Side-chain changes in a nanobody designed against an archaeal MoaD family protein

A lone histidine, the only one in the chain, marks the site addressed here on the MoaD family protein of Candidatus Bathyarchaeota archaeon. It sits on a strand, in a surface that mixes leucines, isoleucines and a proline with several arginines.

The target sequence is: MSVRVRVLLHANFRETVGKREIIEEINSNSTLRDILDKLAQKYGRDFKQIVDPGTGAISLEFLVSINGRIMRDANVKLNNDDVLILSIPVGGG

The starting nanobody (VHH) is: QVQLQESGGGLVQAGGSLRLSCAASGSKYKFDFMGWYRQAPGKQREFVAISGDDSTVYAGSVKGRFTISRDNAKNTVYLQMNSLEPEDTAVYYCNVLDEFNGYWGQGTQVTVSA

Structure prediction before any mutation:
């Protein structure tokens, strides 16, 4: 079984991927960590910096949310139709 | 066209308080996240605080001294800064996100004198 997750890409993530939204289908037992790892393998760079690989902690340098809830631990289960937001602050002009 | 109006910065002595405000307008979407970042001269921008629907996060260096709050009816976010220290001196930037985009204010200067 799979779940379908909307990933909304802001800032540098949007620029790297070239889209403001992507749809990821993942296994129904997948965690936020699993989708972030998948994105890191696929796109590299800033995606690789979001999660501490040893602890699963999310860096405060990034905004990561599920359905409006700010996440600091990537070891949480994902549900079908979850909406993730990935952003990185960029200095004002 | 989204517009952000920041206010509340200024000069204050150490131990003092300031309250920053940032009013957002011009989006037809709800602002899901509203927050504050700061940049001191010669340093990288750093996270201060952010408010989502049911979560609030602070940088460790300001936790217990700063309080973020928001008024969703006015699309306004506030940062109450207490027990200010010279190390808090920076330009403070409002950052707001709707579902599709992120927006930044022009910045407001906060200067804390010893």
């Amino acid at each position: 079984m799979s779940v379908r997750v909307r990933v909304l890409l802001h800032a540098n993530f949007r620029e790297t991927v070239g889209k403001r939204e992507i749809i990821e289908e993942i296994n129904s037992n997948s965690t936020l960590r699993d989708i972030l790892d998948k994105l890191a393998q696929k796109y590299g760079r800033d995606f690789k910096q979001i999660v501490d690989p040893g602890t699963g902690a999310i860096s405060l340098e990034f905004l990561v949310s599920i359905n409006g809830r700010i996440m600091r631990d990537a070891n949480v289960k994902l549900n079908n139709d979850d909406v993730l937001i990935l952003s990185i602050p960029v200095g004002g002009g | 066209q989204v517009q952000l109006q920041e206010s509340g910065g200024g000069l204050v002595q150490a131990g003092g308080s300031l309250r920053l405000s940032c009013a957002a307008s011009g989006s037809k979407y709800k602002f899901d996240f509203m927050g504050w970042y700061r940049q001191a001269p010669g340093k990288q921008r750093e996270f201060v605080a952010i408010s989502g629907d049911d979560s609030t996060v602070y940088a460790g260096s300001v936790k217990g001294r700063f309080t973020i709050s928001r008024d969703n009816a006015k699309n306004t976010v506030y940062l109450q800064m207490n027990s200010l220290e010279p190390e808090d001196t920076a330009v403070y930037y409002c950052n707001v996100l709707d579902e599709f985009n992120g927006y930044w204010g022009q910045g407001t200067q906060v200067t804390v004198s010893a």

All structures and binding effects described here come from prediction, and none from measurement. Numbering runs sequentially along each chain and follows no antibody scheme.

At the start, the binder's Phe33 in CDR1 rests on target Leu63, Ser65, Gly68, Ile70 and Ile85. CDR2 meets target Leu63 and the loop bearing Arg69, Ile70 and Arg72, while CDR3 reaches the histidine, His10, along with Arg6, Leu8, Arg14 and Arg20. Framework residues Tyr37 and Trp104 lie against target Pro89. Each variant is built from, and compared with, the working design, meaning the best design up to that point.

1. Changing Glu99 to Ile in CDR3 gives a variant that scores about level with the working design. The glutamate forms a salt bridge with target Arg6, lies against Leu8 and hydrogen-bonds to His10 through its backbone. The isoleucine cannot be placed reliably, so what offsets the lost charge pair is unknown. Glu99 stays.

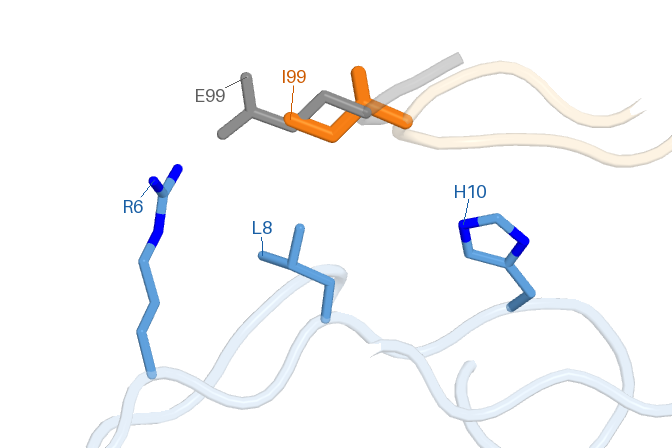
Glu99 to Ile is shown with the old side chain in gray, the new one in orange, and target Arg6, Leu8 and His10 in blue. These views use one predicted model apiece and draw its polar contacts as dashes; the description keeps to bonds found in a majority of the models.

2. Val57 to Asp, in CDR2, also scores about the same as the working design. Valine touches target Ile70 and Arg72, whereas aspartate leaves Ile70, stays against Arg72 and forms a salt bridge with it. The new charge pair may roughly repay the lost nonpolar contact. The change is not adopted.

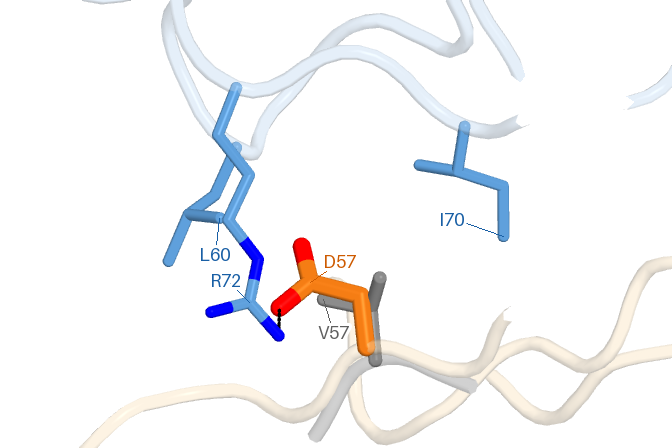
Val57 to Asp appears beside target Leu60, Ile70 and Arg72.

3. With Ile50 to Val in CDR2, the variant scores below the working design. Isoleucine reaches target Leu63, and valine, one carbon smaller, may fill that nonpolar space less well, although there is no dependable model of the variant to confirm this. Ile50 is retained.

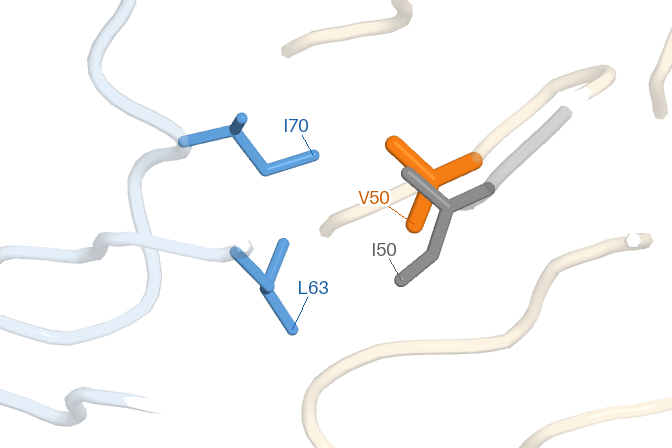
Ile50 to Val is drawn with target Leu63 and Ile70.

4. Asp53 to Glu and Ser55 to Thr in CDR2, with Leu97 to Val in CDR3, together score below the working design. Beforehand, Asp53 only grazes target Gly68, Ser55 touches target Ile70 and hydrogen-bonds to its backbone, and Leu97 leans on target His10. Each change preserves chemical character while altering length or branching. The resulting arrangement is uncertain, so none can be singled out, and all are dropped.

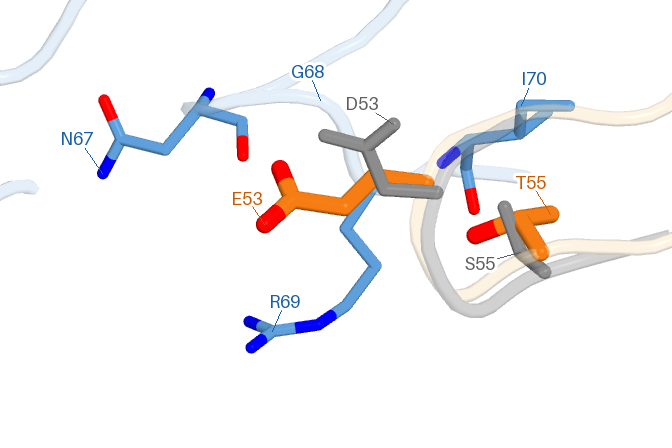
Ser55 to Thr and Asp53 to Glu are overlaid on the earlier design's pose, near target Asn67, Gly68, Arg69 and Ile70.

5. A variant combining Asp32 to Leu in CDR1 with Asp53 to Ile and Asp54 to Thr in CDR2 scores above the working design. Asp32 has no stable partner, and its replacement just brushes target Ile85. Position 53 remains marginal at target Gly68, and Thr54 gives up a salt bridge to target Arg69 for a faint contact. Elsewhere, binder Leu97 gains contact with target Leu63. These contacts explain little, though shedding carboxylates may lower the cost of excluding water beside a nonpolar patch. All three changes are carried forward.

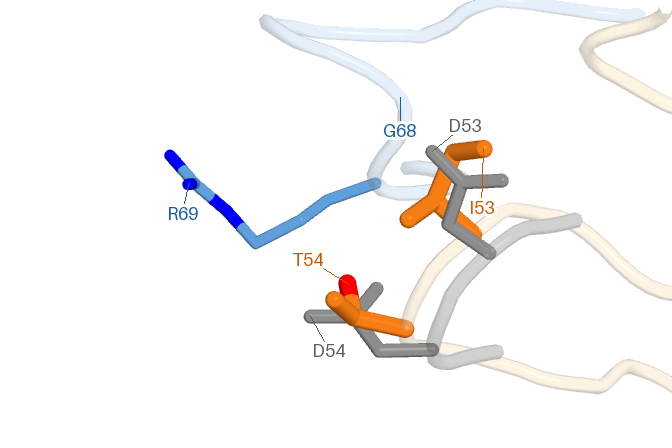
Asp54 to Thr and Asp53 to Ile are seen with target Gly68 and Arg69.

6. On this new background, Val57 to Asp scores above the working design and is kept. Once again, valine's contacts with target Ile70 and Arg72 give way to a salt bridge with Arg72. The same change is neutral in variant 2, so its value depends on context. One possibility is that a carboxylate is easier to accommodate once the nearby binder residues Asp53 and Asp54 are gone.

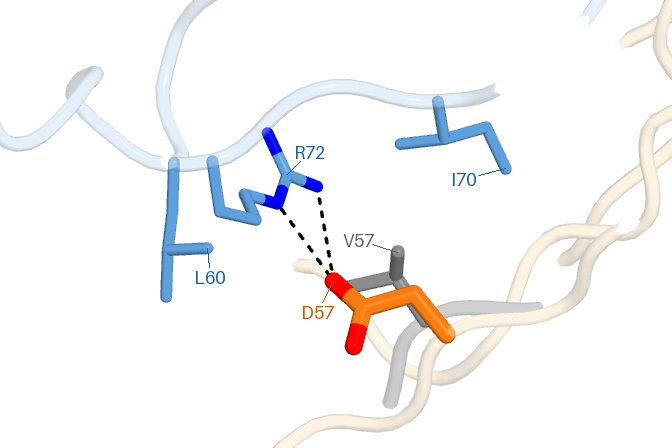
Target Leu60, Ile70 and Arg72 accompany Val57 to Asp.

7. Glu99 to Ile and Gly102 to Leu, both in CDR3, jointly score above the working design. Ile99 forfeits the salt bridge with target Arg6 but preserves the contact with Leu8 and the backbone hydrogen bond to His10. Where Gly102 scarcely meets target His10, leucine supplies a side chain that settles against target Ala11. Since Ile99 alone is neutral in variant 1, this added nonpolar contact is a plausible source of the gain, but the backgrounds differ and the credit remains shared. Both changes enter the working design.

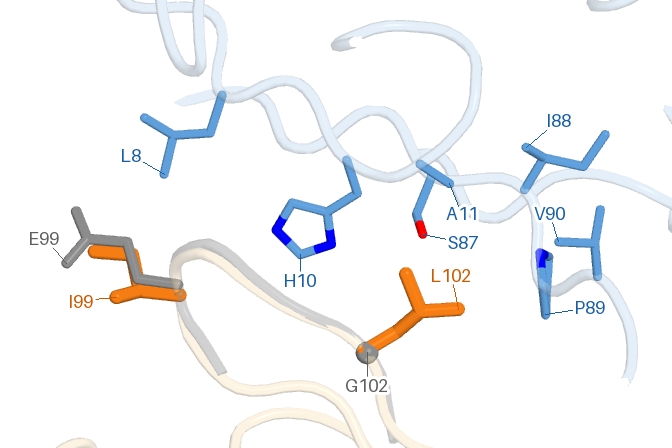
Glu99 to Ile and Gly102 to Leu are shown among target residues including Leu8, His10, Ala11 and Pro89.

8. Thr56 to Trp in CDR2, with Asp98 to His and Phe100 to Trp in CDR3, scores far below the working design. Thr56 and Asp98 make only glancing contact with target Ile70 and His10, respectively, while Phe100 lies on target Arg20 and hydrogen-bonds through its backbone to Arg14. All three replacements are larger and may crowd the interface, but the variant yields no trustworthy geometry in which to check this. It is discarded.

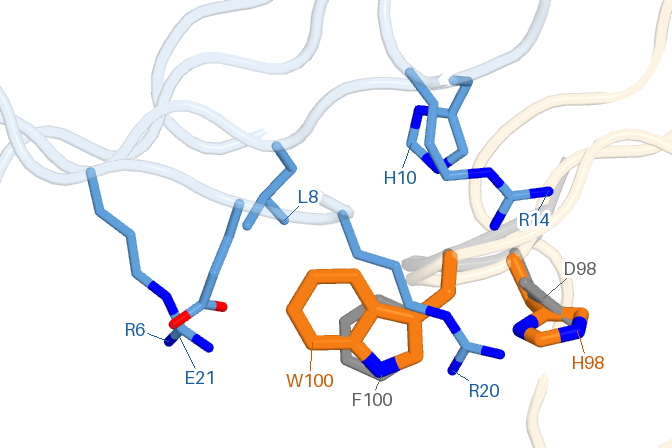
Phe100 to Trp and Asp98 to His appear with target residues including His10, Arg14 and Arg20.

9. Pairing Leu32 to Phe in CDR1 with Ile99 to Leu in CDR3 produces a design that scores below the working one. Phe32 comes no further into play against target Ile85, and Leu99 reproduces the contacts with target Leu8 and His10. The differences lie elsewhere: binder Ile50 gains target Ile70, while binder Leu102 loses target Ala11. A small shift in how CDR3 sits could account for the decline. Neither change is kept.

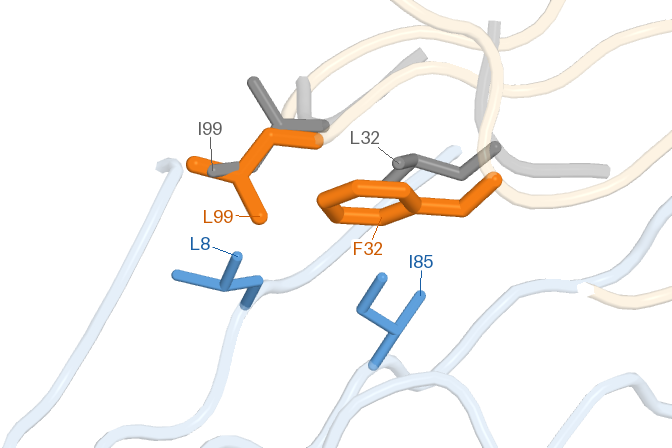
Ile99 to Leu and Leu32 to Phe are drawn with target Leu8 and Ile85.

10. With Thr56 to Ile in CDR2 and Leu97 to Ile in CDR3, the variant scores above the working design. Position 56 still only skims target Ile70. Leu97 touches both target His10 and Leu63, whereas Ile97 keeps Leu63 alone, and binder Ile50 gains target Ile70. The nonpolar surfaces may fit together better, although the Ile50 contact also appears in variant 9 and so does not guarantee a gain. The two changes go forward together.

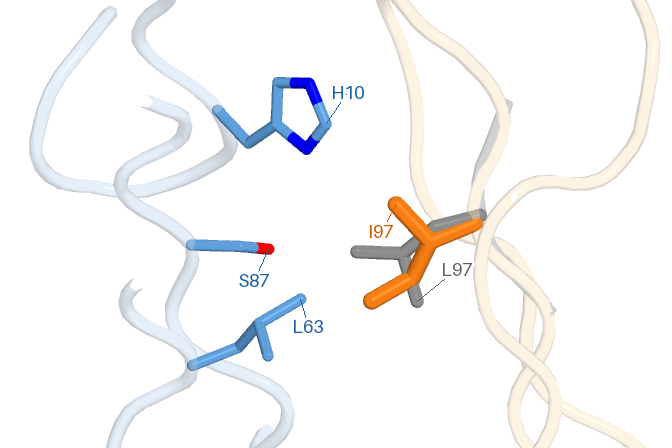
Leu97 to Ile is pictured beside target His10, Leu63 and Ser87.

11. Ser55 to Thr and Asp57 to Asn in CDR2, made alongside Phe100 to Tyr in CDR3, score far below the working design. Thr55 retains the hydrogen bond to the backbone of target Ile70 and adds contact with Arg69. Tyr100, like the phenylalanine, rests on target Arg20 and bonds through its backbone to His10 and Arg14. Asn57 still touches target Arg72 but, being neutral, cannot form the salt bridge. That loss is the most visible explanation, though it is not tested alone. The working design stands.

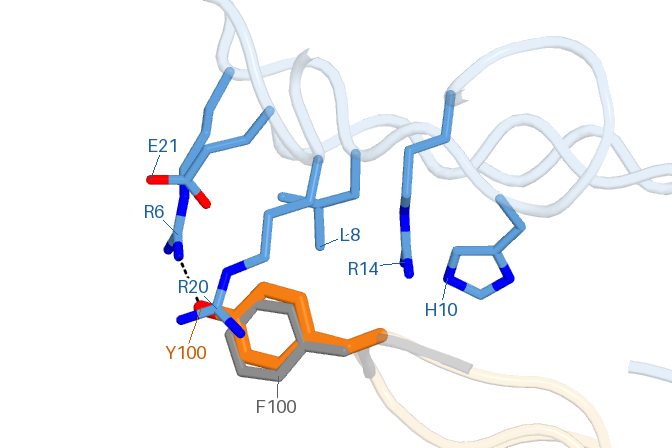
Phe100 to Tyr is shown with target residues including His10, Arg14, Arg20 and Glu21.

12. The variant carrying Ile50 to Leu in CDR2 and Leu102 to Val in CDR3 scores far below the working design. Leu50 touches target Leu63 as well as Ile70, and binder Asp57 also picks up Ile70. Val102, however, meets target His10 instead of Ala11 and Pro89, both of which Leu102 now reaches, and the backbone of binder Phe100 loses its hydrogen bond to His10. The extra CDR2 contacts apparently fail to offset a less well seated CDR3, though Leu50 may carry its own cost. Both changes are set aside.

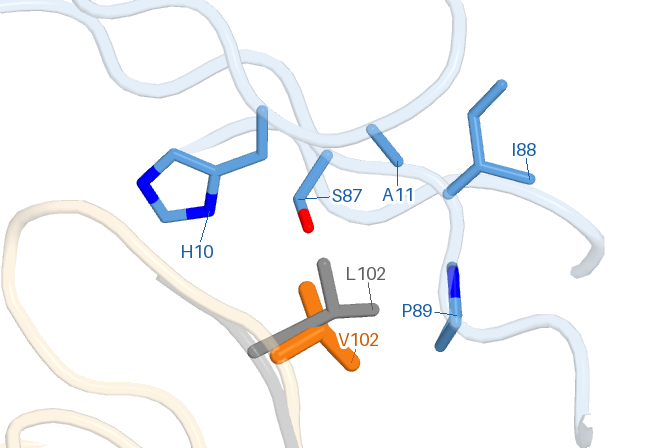
Leu102 to Val appears with target His10, Ala11, Ser87, Ile88 and Pro89.

13. Together, Leu32 to Val in CDR1, Gly52 to Ser in CDR2 and Ile97 to Arg in CDR3 score far below the working design. Leu32 and Gly52 hardly reach target Ile85 and Ile70, respectively, while Ile97 sits against target Leu63. A long, charged arginine is likely to suit that nonpolar partner poorly, and serine may restrict a backbone that glycine leaves free. Without a reliable model of the complex, both ideas remain conjecture. None of the changes is retained.

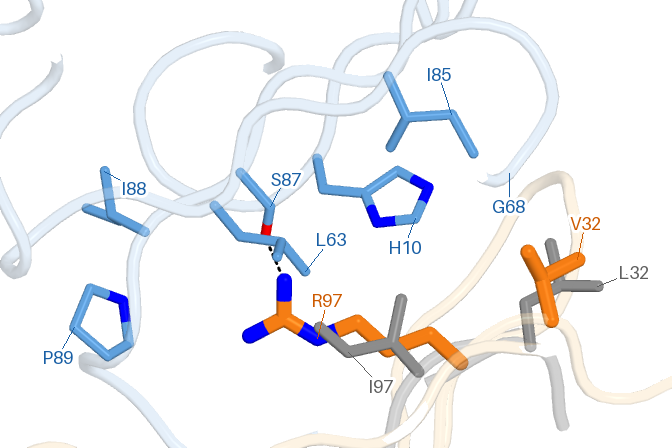
Ile97 to Arg and Leu32 to Val are seen among target residues including His10, Leu63 and Ile85.

14. Changing Ser55 to Val in CDR2 and Leu102 to Met in CDR3 leaves the variant scoring far below the working design. Valine lacks the hydroxyl with which serine probably bonds to the backbone of target Ile70. Methionine is more flexible than leucine and may lie less snugly on target Ala11 and Pro89. Neither new residue can be located with confidence, and either could be responsible. Ser55 and Leu102 remain.

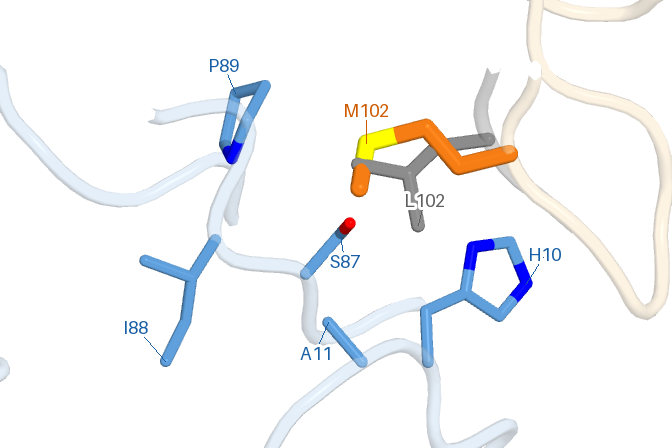
Leu102 to Met is drawn near target His10, Ala11, Ser87, Ile88 and Pro89.

15. Phe33 to Val in CDR1, combined with Ile50 to Leu in CDR2, scores far below the working design. The aromatic ring spans target Leu63, Ser65, Gly68 and Ile70, whereas valine reaches only Leu63 and Ile70. Leu50 adds target Leu63 to its contact with Ile70, binder Tyr37 gains target Val90, and binder Ile53 closes on target Gly68, forming a hydrogen bond between backbones. These additions seem a poor substitute for the ring's broad coverage, although Leu50, shared with variant 12, may also contribute. The pair is rejected.

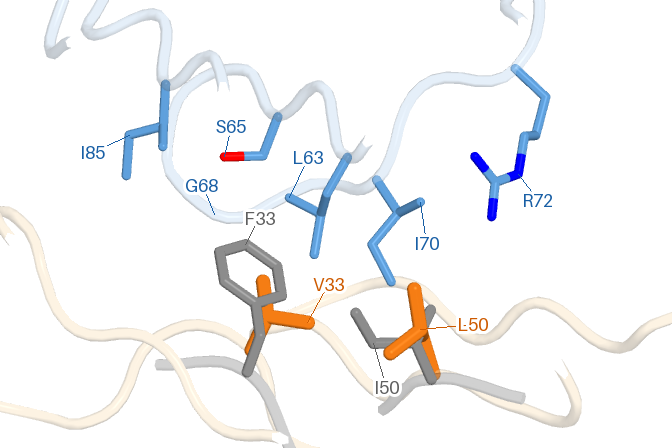
Phe33 to Val and Ile50 to Leu are shown with target residues including Leu63, Ser65, Gly68 and Ile70.

16. With Phe33 to Leu in CDR1 and Leu102 to Gly in CDR3, the variant scores below the working design. Leu33 holds target Leu63, Ser65 and Gly68 but loses Ile70, and binder Ile53 again gains contact and a backbone hydrogen bond with Gly68. Gly102 gives up target Ala11 and Pro89 and merely brushes His10, to which binder Phe100 loses its backbone bond. That bond also disappears in variant 12, suggesting that Leu102 helps position the loop. Neither change is taken up.

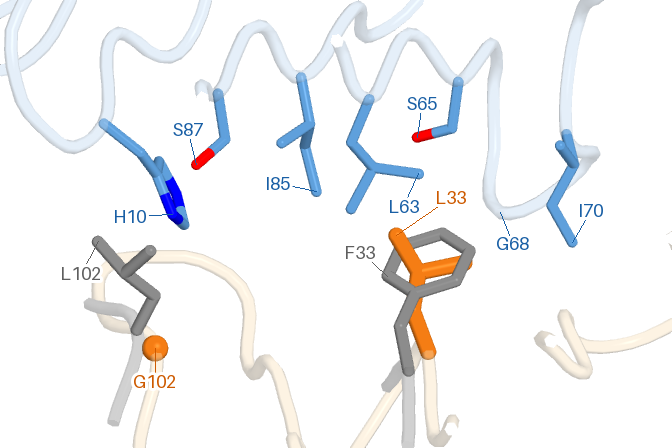
Phe33 to Leu and Leu102 to Gly appear with target residues including His10, Leu63, Gly68 and Ile70.

The best design overall is variant 10, which scores far above the starting nanobody and has a confidently predicted interface. It carries Asp32 to Leu, Asp53 to Ile, Asp54 to Thr, Thr56 to Ile, Val57 to Asp, Leu97 to Ile, Glu99 to Ile and Gly102 to Leu.

Its sequence is: QVQLQESGGGLVQAGGSLRLSCAASGSKYKFLFMGWYRQAPGKQREFVAISGITSIDYAGSVKGRFTISRDNAKNTVYLQMNSLEPEDTAVYYCNVIDIFNLYWGQGTQVTVSA

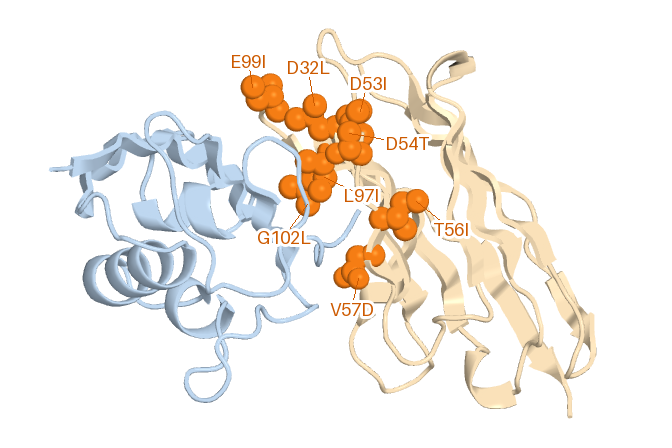
The whole final complex shows the target in pale blue, the binder in pale orange, and side chains that differ from the start as orange spheres.

Against this target, the predictions favor a closely fitted nonpolar center. On the binder, this means a broad aromatic ring at position 33 and isoleucines at 50 and 97, which together cover target Leu63 and Ile70. In CDR3 they favor Ile99 on target Leu8, Phe100 on Arg20 and Leu102 across Ala11 and Pro89, with hydrogen bonds from binder residues 99 to 101 to target His10 and Arg14. Framework aromatics extend the surface, with Phe47 on target Leu60 and Tyr37 and Trp104 on Pro89. In CDR2, the preferred polar anchors are Ser55, for the backbone of target Ile70, and Asp57, for target Arg72, the latter in a binder whose positions 32, 53 and 54 are uncharged.

A salt bridge to every arginine is not needed for better predicted binding, since those to target Arg6 and Arg69 are both given up in improved variants. The predictions disfavor shortening binder Ile50. They also disfavor combinations that shrink Phe33, replace Leu102 or Ser55, neutralize Asp57, put arginine at 97, or add bulky rings at 56, 98 and 100, although these cautions rest on changes made in groups.